User: The target is an isochorismatase-like domain-containing protein from a Thermoplasmata archaeon: MVEIQESSFGSITVRGRRYNHDVWILADGSVEERKGGYHMFLEAEVQTLIKKGTEVIVVGTGTSGCVEIDPSAEQLARARGIEIVCDITPRAVEEYNRLTSKGKKVAAAFHVTC

The starting binder is a nanobody, numbered sequentially along its chain: QVQLVESGGGSAQPGGSLRLSCAVSGSIENLLKLGWFRQAPGKQRELVARILRSDGRKNYADSVKGRFTISRDNGWNTVYLQSNSLKPEDSAVYYCNVRDYNERKRRMFFYWGQGTQVTVSS

Folding the sequences together gives this model.
């Protein structure tokens, strides 16, 4: 079974539980509500997501790609040797599932609306 | 490699105007958007205006609607921001950005300029 079963406008289903808001998924698999960034993926989000031994961060930018990656977020991730992989949320979900299936320690931020 | 160079920043009085320009050069595979963002001290970087390549649609932050106009040249190599009726609240570093999609890597890439300061006296 893949980690993320579904994403649609306004929701995402992680390990059988549906969330009707943006989420962070930490590298240990815990799911939190994503707050503070809205349409910017922020350095503070990277500080949260690099906990728990993260190897890669996946960012879903929304169904229409409204989220931008703040350069300070990229700089912090790069300084820690962590790649940010970014796409529209439907494709980012596929990438998240692929990386976790390979045993990578993956953290994520998913914007579930536009 | 992609380079973005902003120009046109500076000081203005309230009610004044500035025209910002951003020259985009280098190899962009699949341009998705051109945009302007700004960041004031202690604040999150925020969208000011953007143009979508797919249909030419423009989006503006509510705080600048009716005062700022985004435009571009025909070749999508220069993006402009005409900033009219300036307010002290518009003071910030303004950044242009490009979103590119790399088909082979199946990834979005974001390119940012170094920024140009806009200062509106209070």
């Amino acid at each position: 079974m893949v980690e993320i079963q579904e994403s649609s406008f306004g929701s995402i289903t992680v390990r059988g539980r549906r969330y009707n808001h943006d989420v962070w998924i930490l590298a240990d698999g815990s799911v939190e509500e994503r707050k503070g960034g809205y349409h910017m993926f922020l350095e503070a989000e990277v500080q949260t997501l690099i906990k728990k031994g993260t190897e890669v961060i996946v960012v879903g930018t929304g169904t229409s790609g409204c989220v931008e990656i703040d350069p300070s977020a990229e700089q912090l991730a790069r300084a820690r040797g962590i790649e940010i992989v970014c796409d529209i949320t439907p494709r980012a979900v596929e990438e998240y599932n692929r990386l976790t299936s390979k045993g990578k320690k993956v953290a994520a931020a998913f914007h579930v609306t536009c | 490699q992609v380079q973005l160079v902003e120009s046109g920043g500076g000081s203005a009085q309230p009610g004044g105007s500035l025209r910002l320009s951003c020259a985009v050069s280098g190899s962009i595979e699949n341009l998705l958007k051109l945009g302007w963002f700004r960041q004031a001290p202690g604040k999150q970087r925020e969208l000011v205006a953007r143009i979508l390549r797919s249909d030419g649609r423009k989006n503006y932050a509510d705080s600048v609607k009716g005062r700022f106009t985004i435009s571009r040249d025909n070749g999508w190599n220069t993006v402009y921001l005409q900033s009219n009726s300036l307010k002290p609240e518009d003071s910030a570093v303004y950044y242009c950005n490009v979103r590119d999609y790399n088909e082979r890597k199946r990834r979005m890439f974001f390119y940012w300029g170094q920024g140009t300061q806009v200062t509106v006296s209070s």

Where do they meet?

Advisor: The site includes the target's loop from Gly65 to Asp70, its strand from Ile84 to Cys86 and on to Asp87, and Arg91 on a helix. The binder's CDR3 makes many of the contacts, while framework residues cover the target's Met40, Leu42 and Pro71. All structures and outcomes here are model predictions, so experiments might show otherwise.

User: The first step puts glutamate in place of Tyr101, a CDR3 residue resting against the target's Arg91. How does that alter the interaction?

Advisor: It is predicted to weaken, so the starting design remains the current lead. Glu101 forms a salt bridge with Arg91, but binder Gln44 loses its hydrogen bond to the backbone of target Gly37. An exposed ion pair may not repay the loss of the ring's packing.

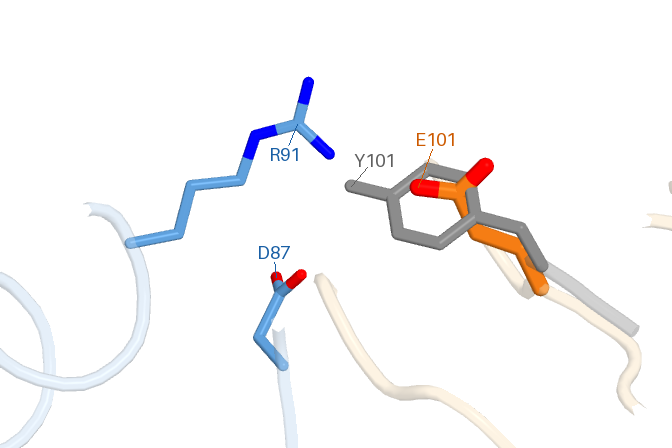
Glutamate in place of Tyr101 near target Asp87 and Arg91, with the old side chain gray, the new one orange and target residues blue. Throughout, dashed lines are the polar contacts of just the one model drawn; some don't hold up in repeat predictions, and the text doesn't count them.

User: Tighter or looser with leucine in place of Tyr101?

Advisor: Much looser, by prediction. Leu101 finds no lasting contact, and binder Arg106 ends up near the like-charged target Arg91. Leucine probably offers too little to this charged patch.

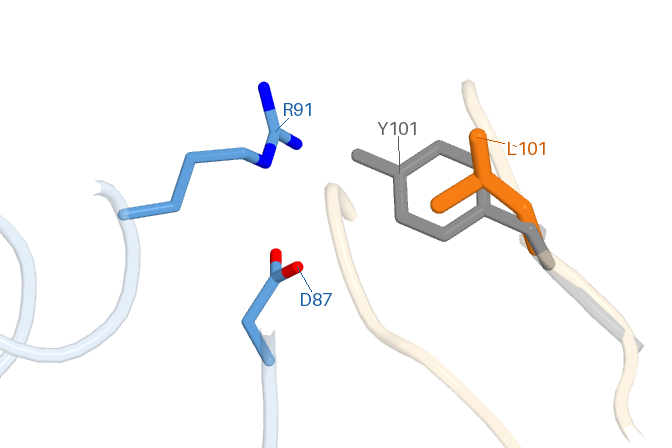
Leucine in place of Tyr101, with target Asp87 and Arg91.

User: Next come tyrosines in place of Arg106 and Arg107 in CDR3. The former grazes target Asp87; the latter pairs with target Glu83 and lies against Val85. Can this variant out-bind the current lead?

Advisor: No, it is predicted to fall far short. Tyr106 only brushes the target, and Tyr107 sits on Ile84 and Val85 without the salt bridge. Losing that charge pair may matter, though the two changes cannot be separated.

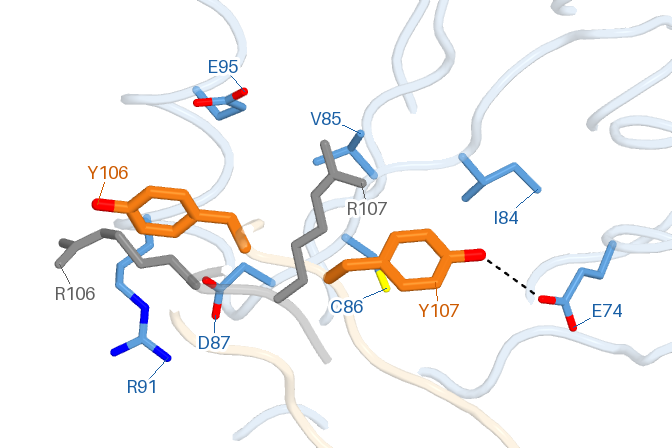
Tyrosines in place of Arg106 and Arg107, with target Ile84, Val85, Cys86 and Asp87.

User: Phe110 in CDR3 nestles against the target's Glu68, Ile69 and Cys86. With glutamate in its place, is binding up, down or flat?

Advisor: Sharply down in the prediction, with no reliable bound arrangement. Glutamate may give up the ring's packing without finding a substitute, but there are no trustworthy contacts to confirm that.

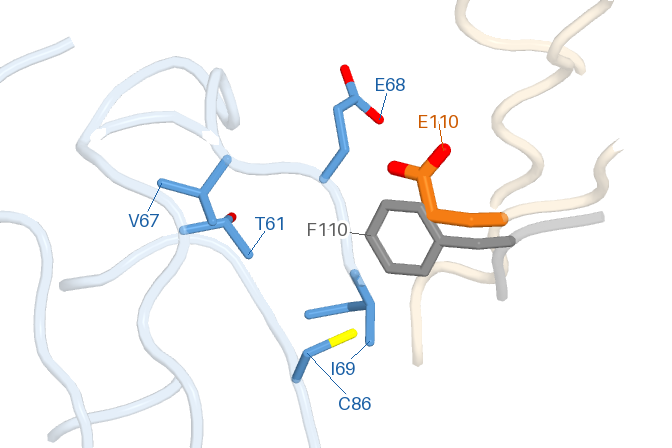
Glutamate in place of Phe110, with target Glu68, Ile69 and Cys86.

User: What does proline in place of Tyr101, beside target Arg91, do to recognition?

Advisor: Predicted recognition suffers badly. Pro101 has no stable hold on the target, although binder Glu103 now pairs with Arg91. Proline likely lacks the reach, and may also constrain the loop.

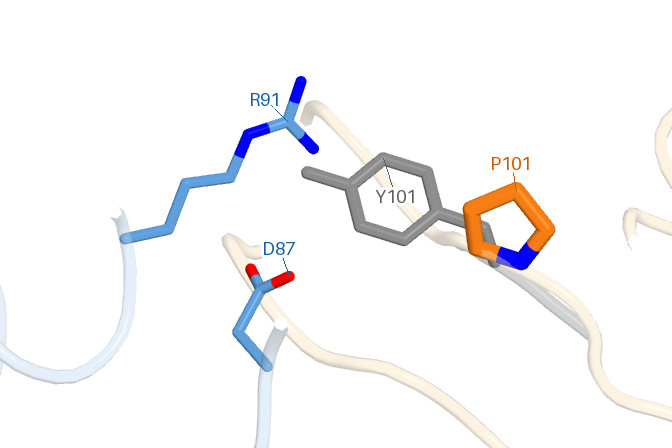
Proline in place of Tyr101, with target Asp87 and Arg91.

User: Take glutamate in place of Arg50, a CDR2 residue just touching target Gly65, Cys66 and Glu68, together with leucine in place of Phe110. Does binding get better or worse?

Advisor: Much worse, the model suggests, and the binder's placement is uncertain. Glu50 could repel Glu68, and leucine could cover less surface than the ring, but neither can be singled out.

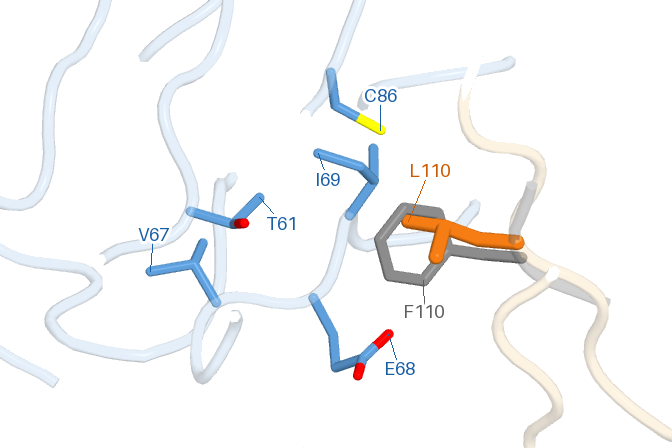
Leucine in place of Phe110, with target Glu68, Ile69 and Cys86.

User: How does tryptophan in place of Phe110 alter the interaction around target Ile69 and Cys86?

Advisor: The predicted interaction is enhanced, and this becomes the current lead. Trp110 keeps contact with both, extends to target Ile84 and hydrogen-bonds to Glu74. The larger ring and its NH donor plausibly outweigh the hydrogen bond that binder Arg99 loses to target Gly65.

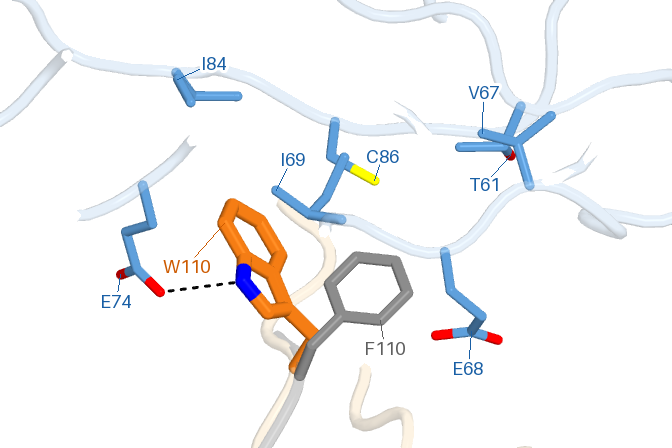
Tryptophan in place of Phe110, with target Ile69, Glu74, Ile84 and Cys86.

User: In this lead, Tyr101 only skims target Asp87 and Arg91. Tighter or looser with arginine in its place?

Advisor: Tighter, as modelled, so Arg101 joins Trp110 in the current lead. It forms a salt bridge with Asp87 and lies against Arg91 despite their like charges. Binder Glu103 also pairs with Arg91, and Arg99 regains Gly65, though some framework contacts go. A long, positive side chain seems to suit this spot by engaging both target residues.

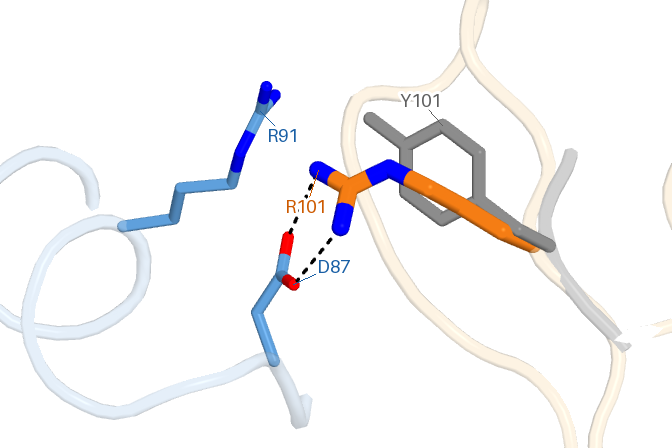
Arginine in place of Tyr101, with target Asp87 and Arg91.

User: Met108 in CDR3 shares a backbone hydrogen bond with target Cys86 and leans on Cys86 and Asp87. Can leucine in its place beat the current lead?

Advisor: No, its predicted binding is weaker. Leu108 keeps the same contacts, so they do not explain the drop.

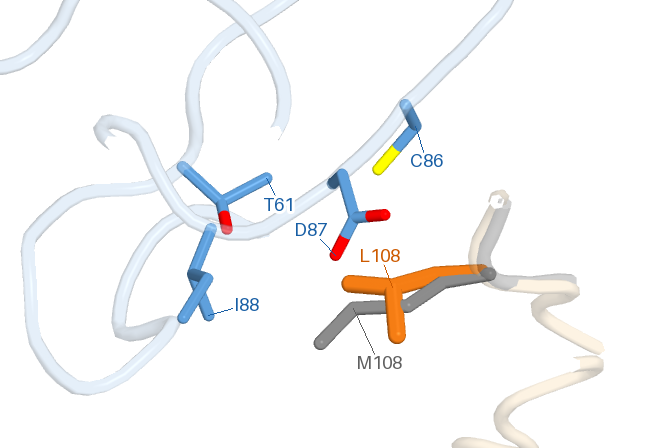
Leucine in place of Met108, with target Thr61, Cys86, Asp87 and Ile88.

User: And with tyrosine in place of Met108: up, down or flat?

Advisor: Down, the prediction says. Tyr108 keeps the backbone bond and adds contact with target Thr61 and Ile88, but binder Asn97 loses its hydrogen bond to target Glu68. Flexible, unbranched methionine may simply fit more easily.

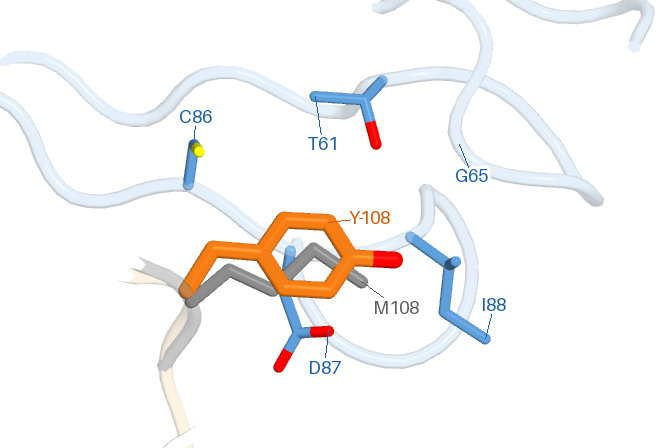
Tyrosine in place of Met108, with target Thr61, Cys86, Asp87 and Ile88.

User: Arg99 in CDR3 hydrogen-bonds to the backbone of target Gly65 and Val67 and forms a salt bridge with Glu68. How is recognition affected by glutamine in its place?

Advisor: It is expected to suffer greatly. Gln99 hydrogen-bonds to Gly65 and Glu68, but the Val67 bond and the charge pair disappear. Arginine's reach, charge and several donors probably let it grip this loop more fully.

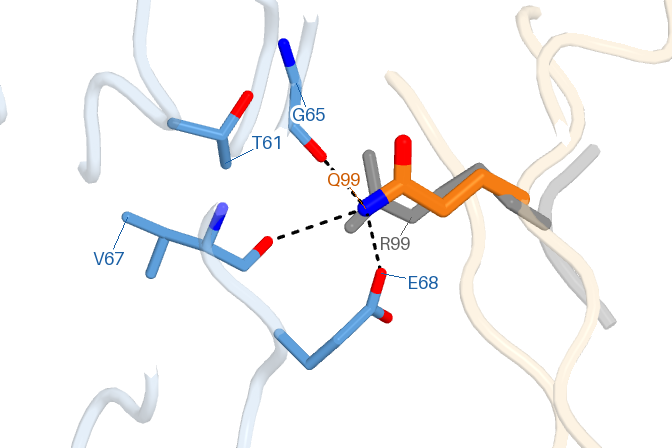
Glutamine in place of Arg99, with target Gly65, Val67 and Glu68.

User: Is binding better or worse with valine in place of Trp110, which spans target Ile69, Glu74, Ile84 and Cys86?

Advisor: Worse, by prediction. Val110 makes only glancing contact with Glu68, Ile69 and Cys86. It likely loses the ring's packing while offering no polar group in exchange.

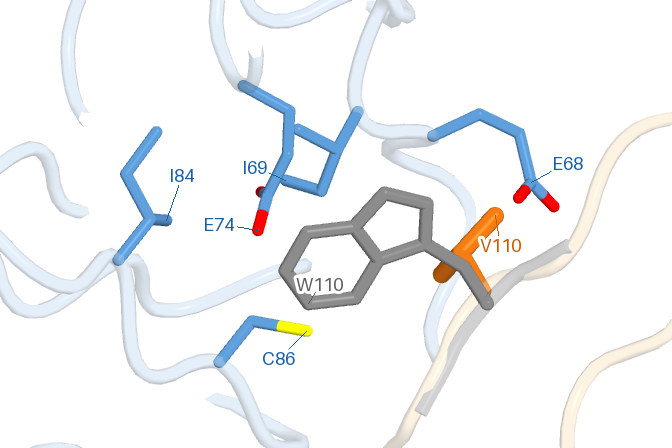
Valine in place of Trp110, with target Glu68, Ile69, Glu74, Ile84 and Cys86.

User: Asn97 in CDR3 hydrogen-bonds to target Glu68. How does tyrosine in its place alter the interaction?

Advisor: The computed interaction is greatly diminished. Tyr97 still bonds to Glu68, and binder Arg50 gains a salt bridge there, but Trp110 comes away from target Ile84 and Cys86, and Gln44 from target Leu42. The added bulk may disturb how its neighbors sit.

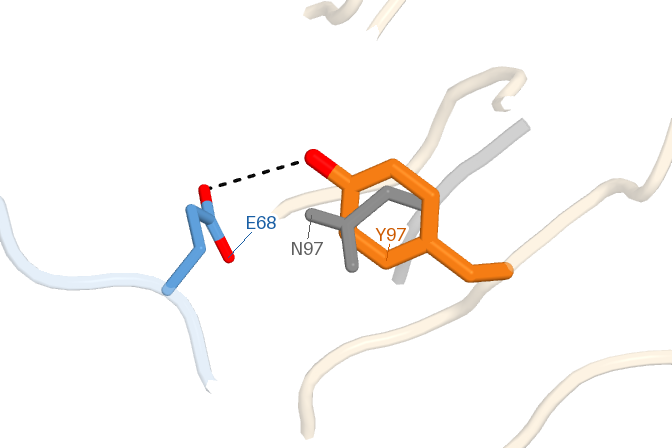
Tyrosine in place of Asn97, with target Glu68.

User: Now glutamate in place of Arg101, the partner of target Asp87, and arginine in place of Trp110, the partner of target Glu74. Tighter or looser?

Advisor: Far looser in the model, which settles on no dependable complex. Two sets of contacts are disturbed at once, so their shares of the loss are unknown.

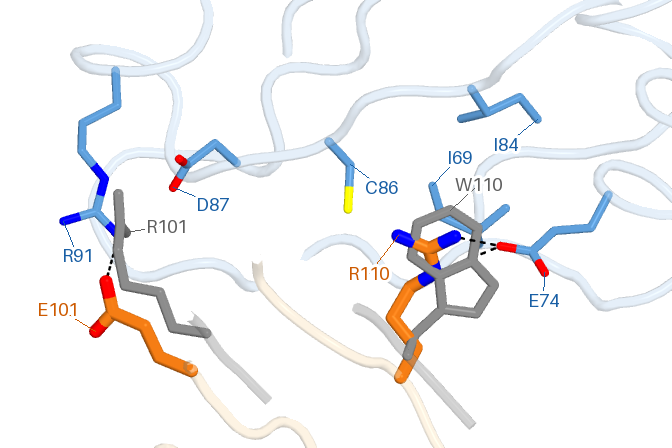
Arginine in place of Trp110 and glutamate in place of Arg101, with target Glu74, Ile84, Asp87 and Arg91.

User: Can proline in place of Trp110, by target Ile69 and Cys86, out-bind the current lead?

Advisor: No, it trails by a wide predicted margin. Pro110 merely grazes target Glu68. Binder Arg101 and Glu103 lose their hold on target Arg91, and Arg107 loses a hydrogen bond to the backbone of target Ile84, suggesting that proline distorts CDR3.

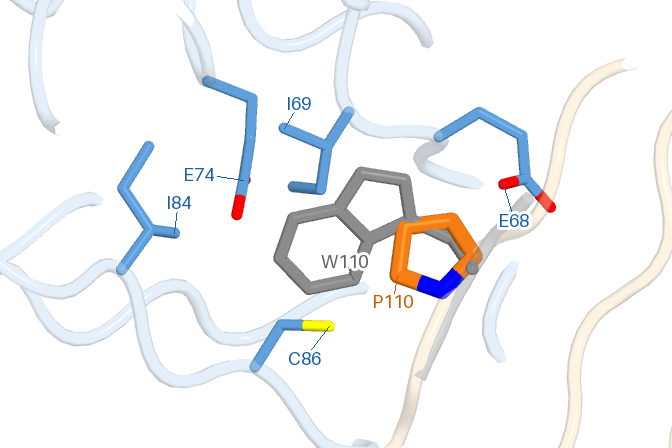
Proline in place of Trp110, with target Glu68, Ile69, Glu74, Ile84 and Cys86.

User: What about tyrosines in place of Asn97, at target Glu68, and Arg107, along target Glu83 to Val85: up, down or flat?

Advisor: Steeply down, as computed, with no convincing binding position. Tyr97 alone already carries a large penalty, so this says little about Tyr107.

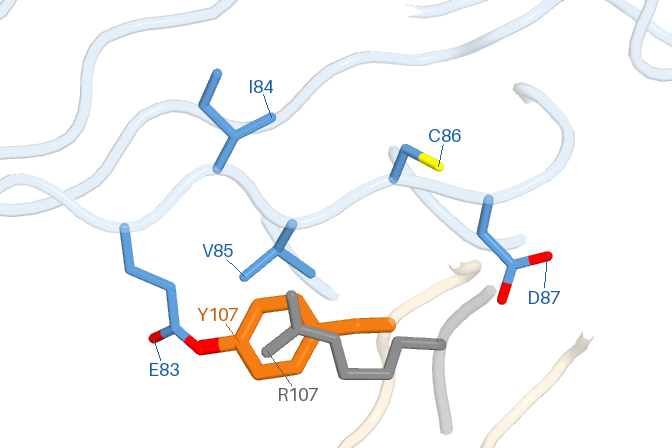
Tyrosine in place of Arg107, overlaid on the earlier design's pose, with target Glu83, Ile84 and Val85.

User: How does recognition respond to alanine in place of Arg50, which brushes target Glu68, plus lysine in place of Met108, which lies along target Cys86?

Advisor: It deteriorates heavily in the prediction, and the binder shifts. Ala50 makes no consistent contact. Lys108 pairs with target Asp87 but lacks the backbone bond to Cys86, and binder contacts with target Arg91 and Pro71 are lost. The shift may cost more than the new salt bridge returns, and either change could cause it.

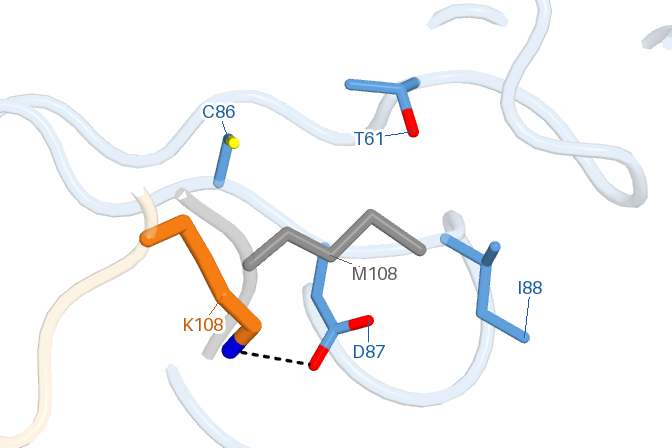
Lysine in place of Met108, with target Thr61, Cys86, Asp87 and Ile88.

User: Consider aspartates in place of Glu103, the CDR3 residue paired with target Arg91, and Trp110, which reaches target Glu74 and Ile84. Better or worse?

Advisor: Better, according to the prediction, so both changes enter the current lead. Asp103 hardly reaches Arg91, while Asp110 lies against target Glu68 and hydrogen-bonds to the backbone of Ile69. Binder Phe37 and Arg45 regain target Met40, and Gln44 regains Gly37, although Asn97 loses its hydrogen bond and Arg99 its salt bridge to Glu68. A short polar residue may let the framework settle closer, but neither change is tested alone.

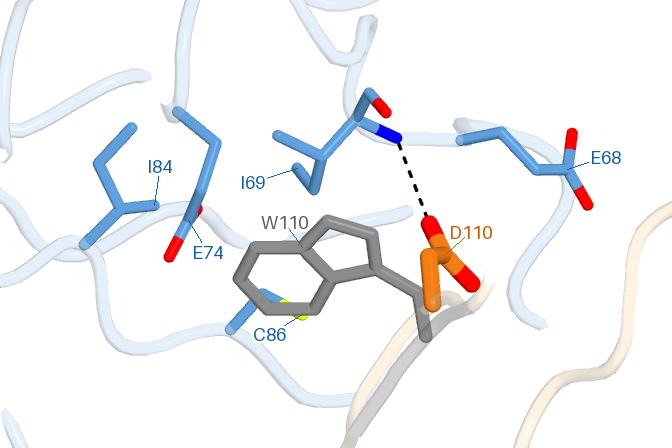
Aspartate in place of Trp110, with target Glu68, Ile69, Glu74, Ile84 and Cys86.

User: Which design is best overall?

Advisor: That last one, with Arg101, Asp103 and Asp110. Its modelled interface is confident, and it is predicted to bind far better than the start: QVQLVESGGGSAQPGGSLRLSCAVSGSIENLLKLGWFRQAPGKQRELVARILRSDGRKNYADSVKGRFTISRDNGWNTVYLQSNSLKPEDSAVYYCNVRDRNDRKRRMFDYWGQGTQVTVSS

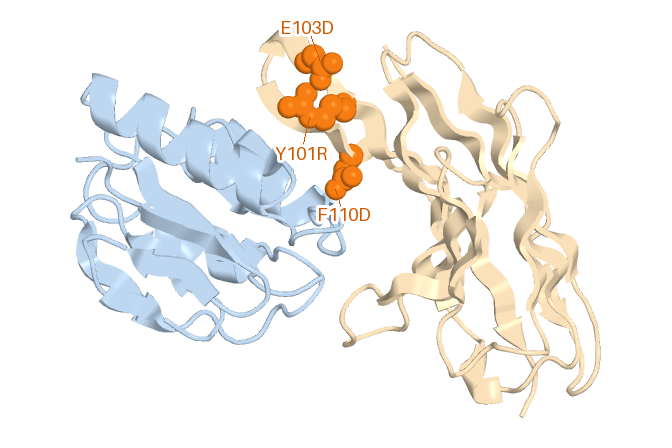
The whole final complex, with the target pale blue, the binder pale orange and side chains that differ from the start as orange spheres.

User: So what does this target want from a binder?

Advisor: The predictions favor positive, hydrogen-bonding side chains facing its acidic residues and exposed backbone. Binder Arg99 holds the backbone of target Gly65 and Val67, Lys33 and Arg50 pair with target Glu68, Arg101 with target Asp87, and Arg107 with target Glu83. Methionine is the best residue tried at 108, where it packs along the target strand and shares a backbone bond with Cys86. The framework's Phe37, Gln44, Arg45 and Trp112, never varied, cover the target's Met40, Leu42 and Pro71.

Position 110 has two favored options: tryptophan, which packs broadly and bonds to target Glu74, or, alongside Asp103, aspartate bonded to the backbone of target Ile69. Glutamate there fares badly in the starting design, so charge alone is no guide.

The predictions argue against proline at 101 or 110, leucine or glutamate at 101, valine at 110, glutamine at 99 and a bulky ring at 97. They also caution against trusting a single new salt bridge, since several variants gain one and still fall behind.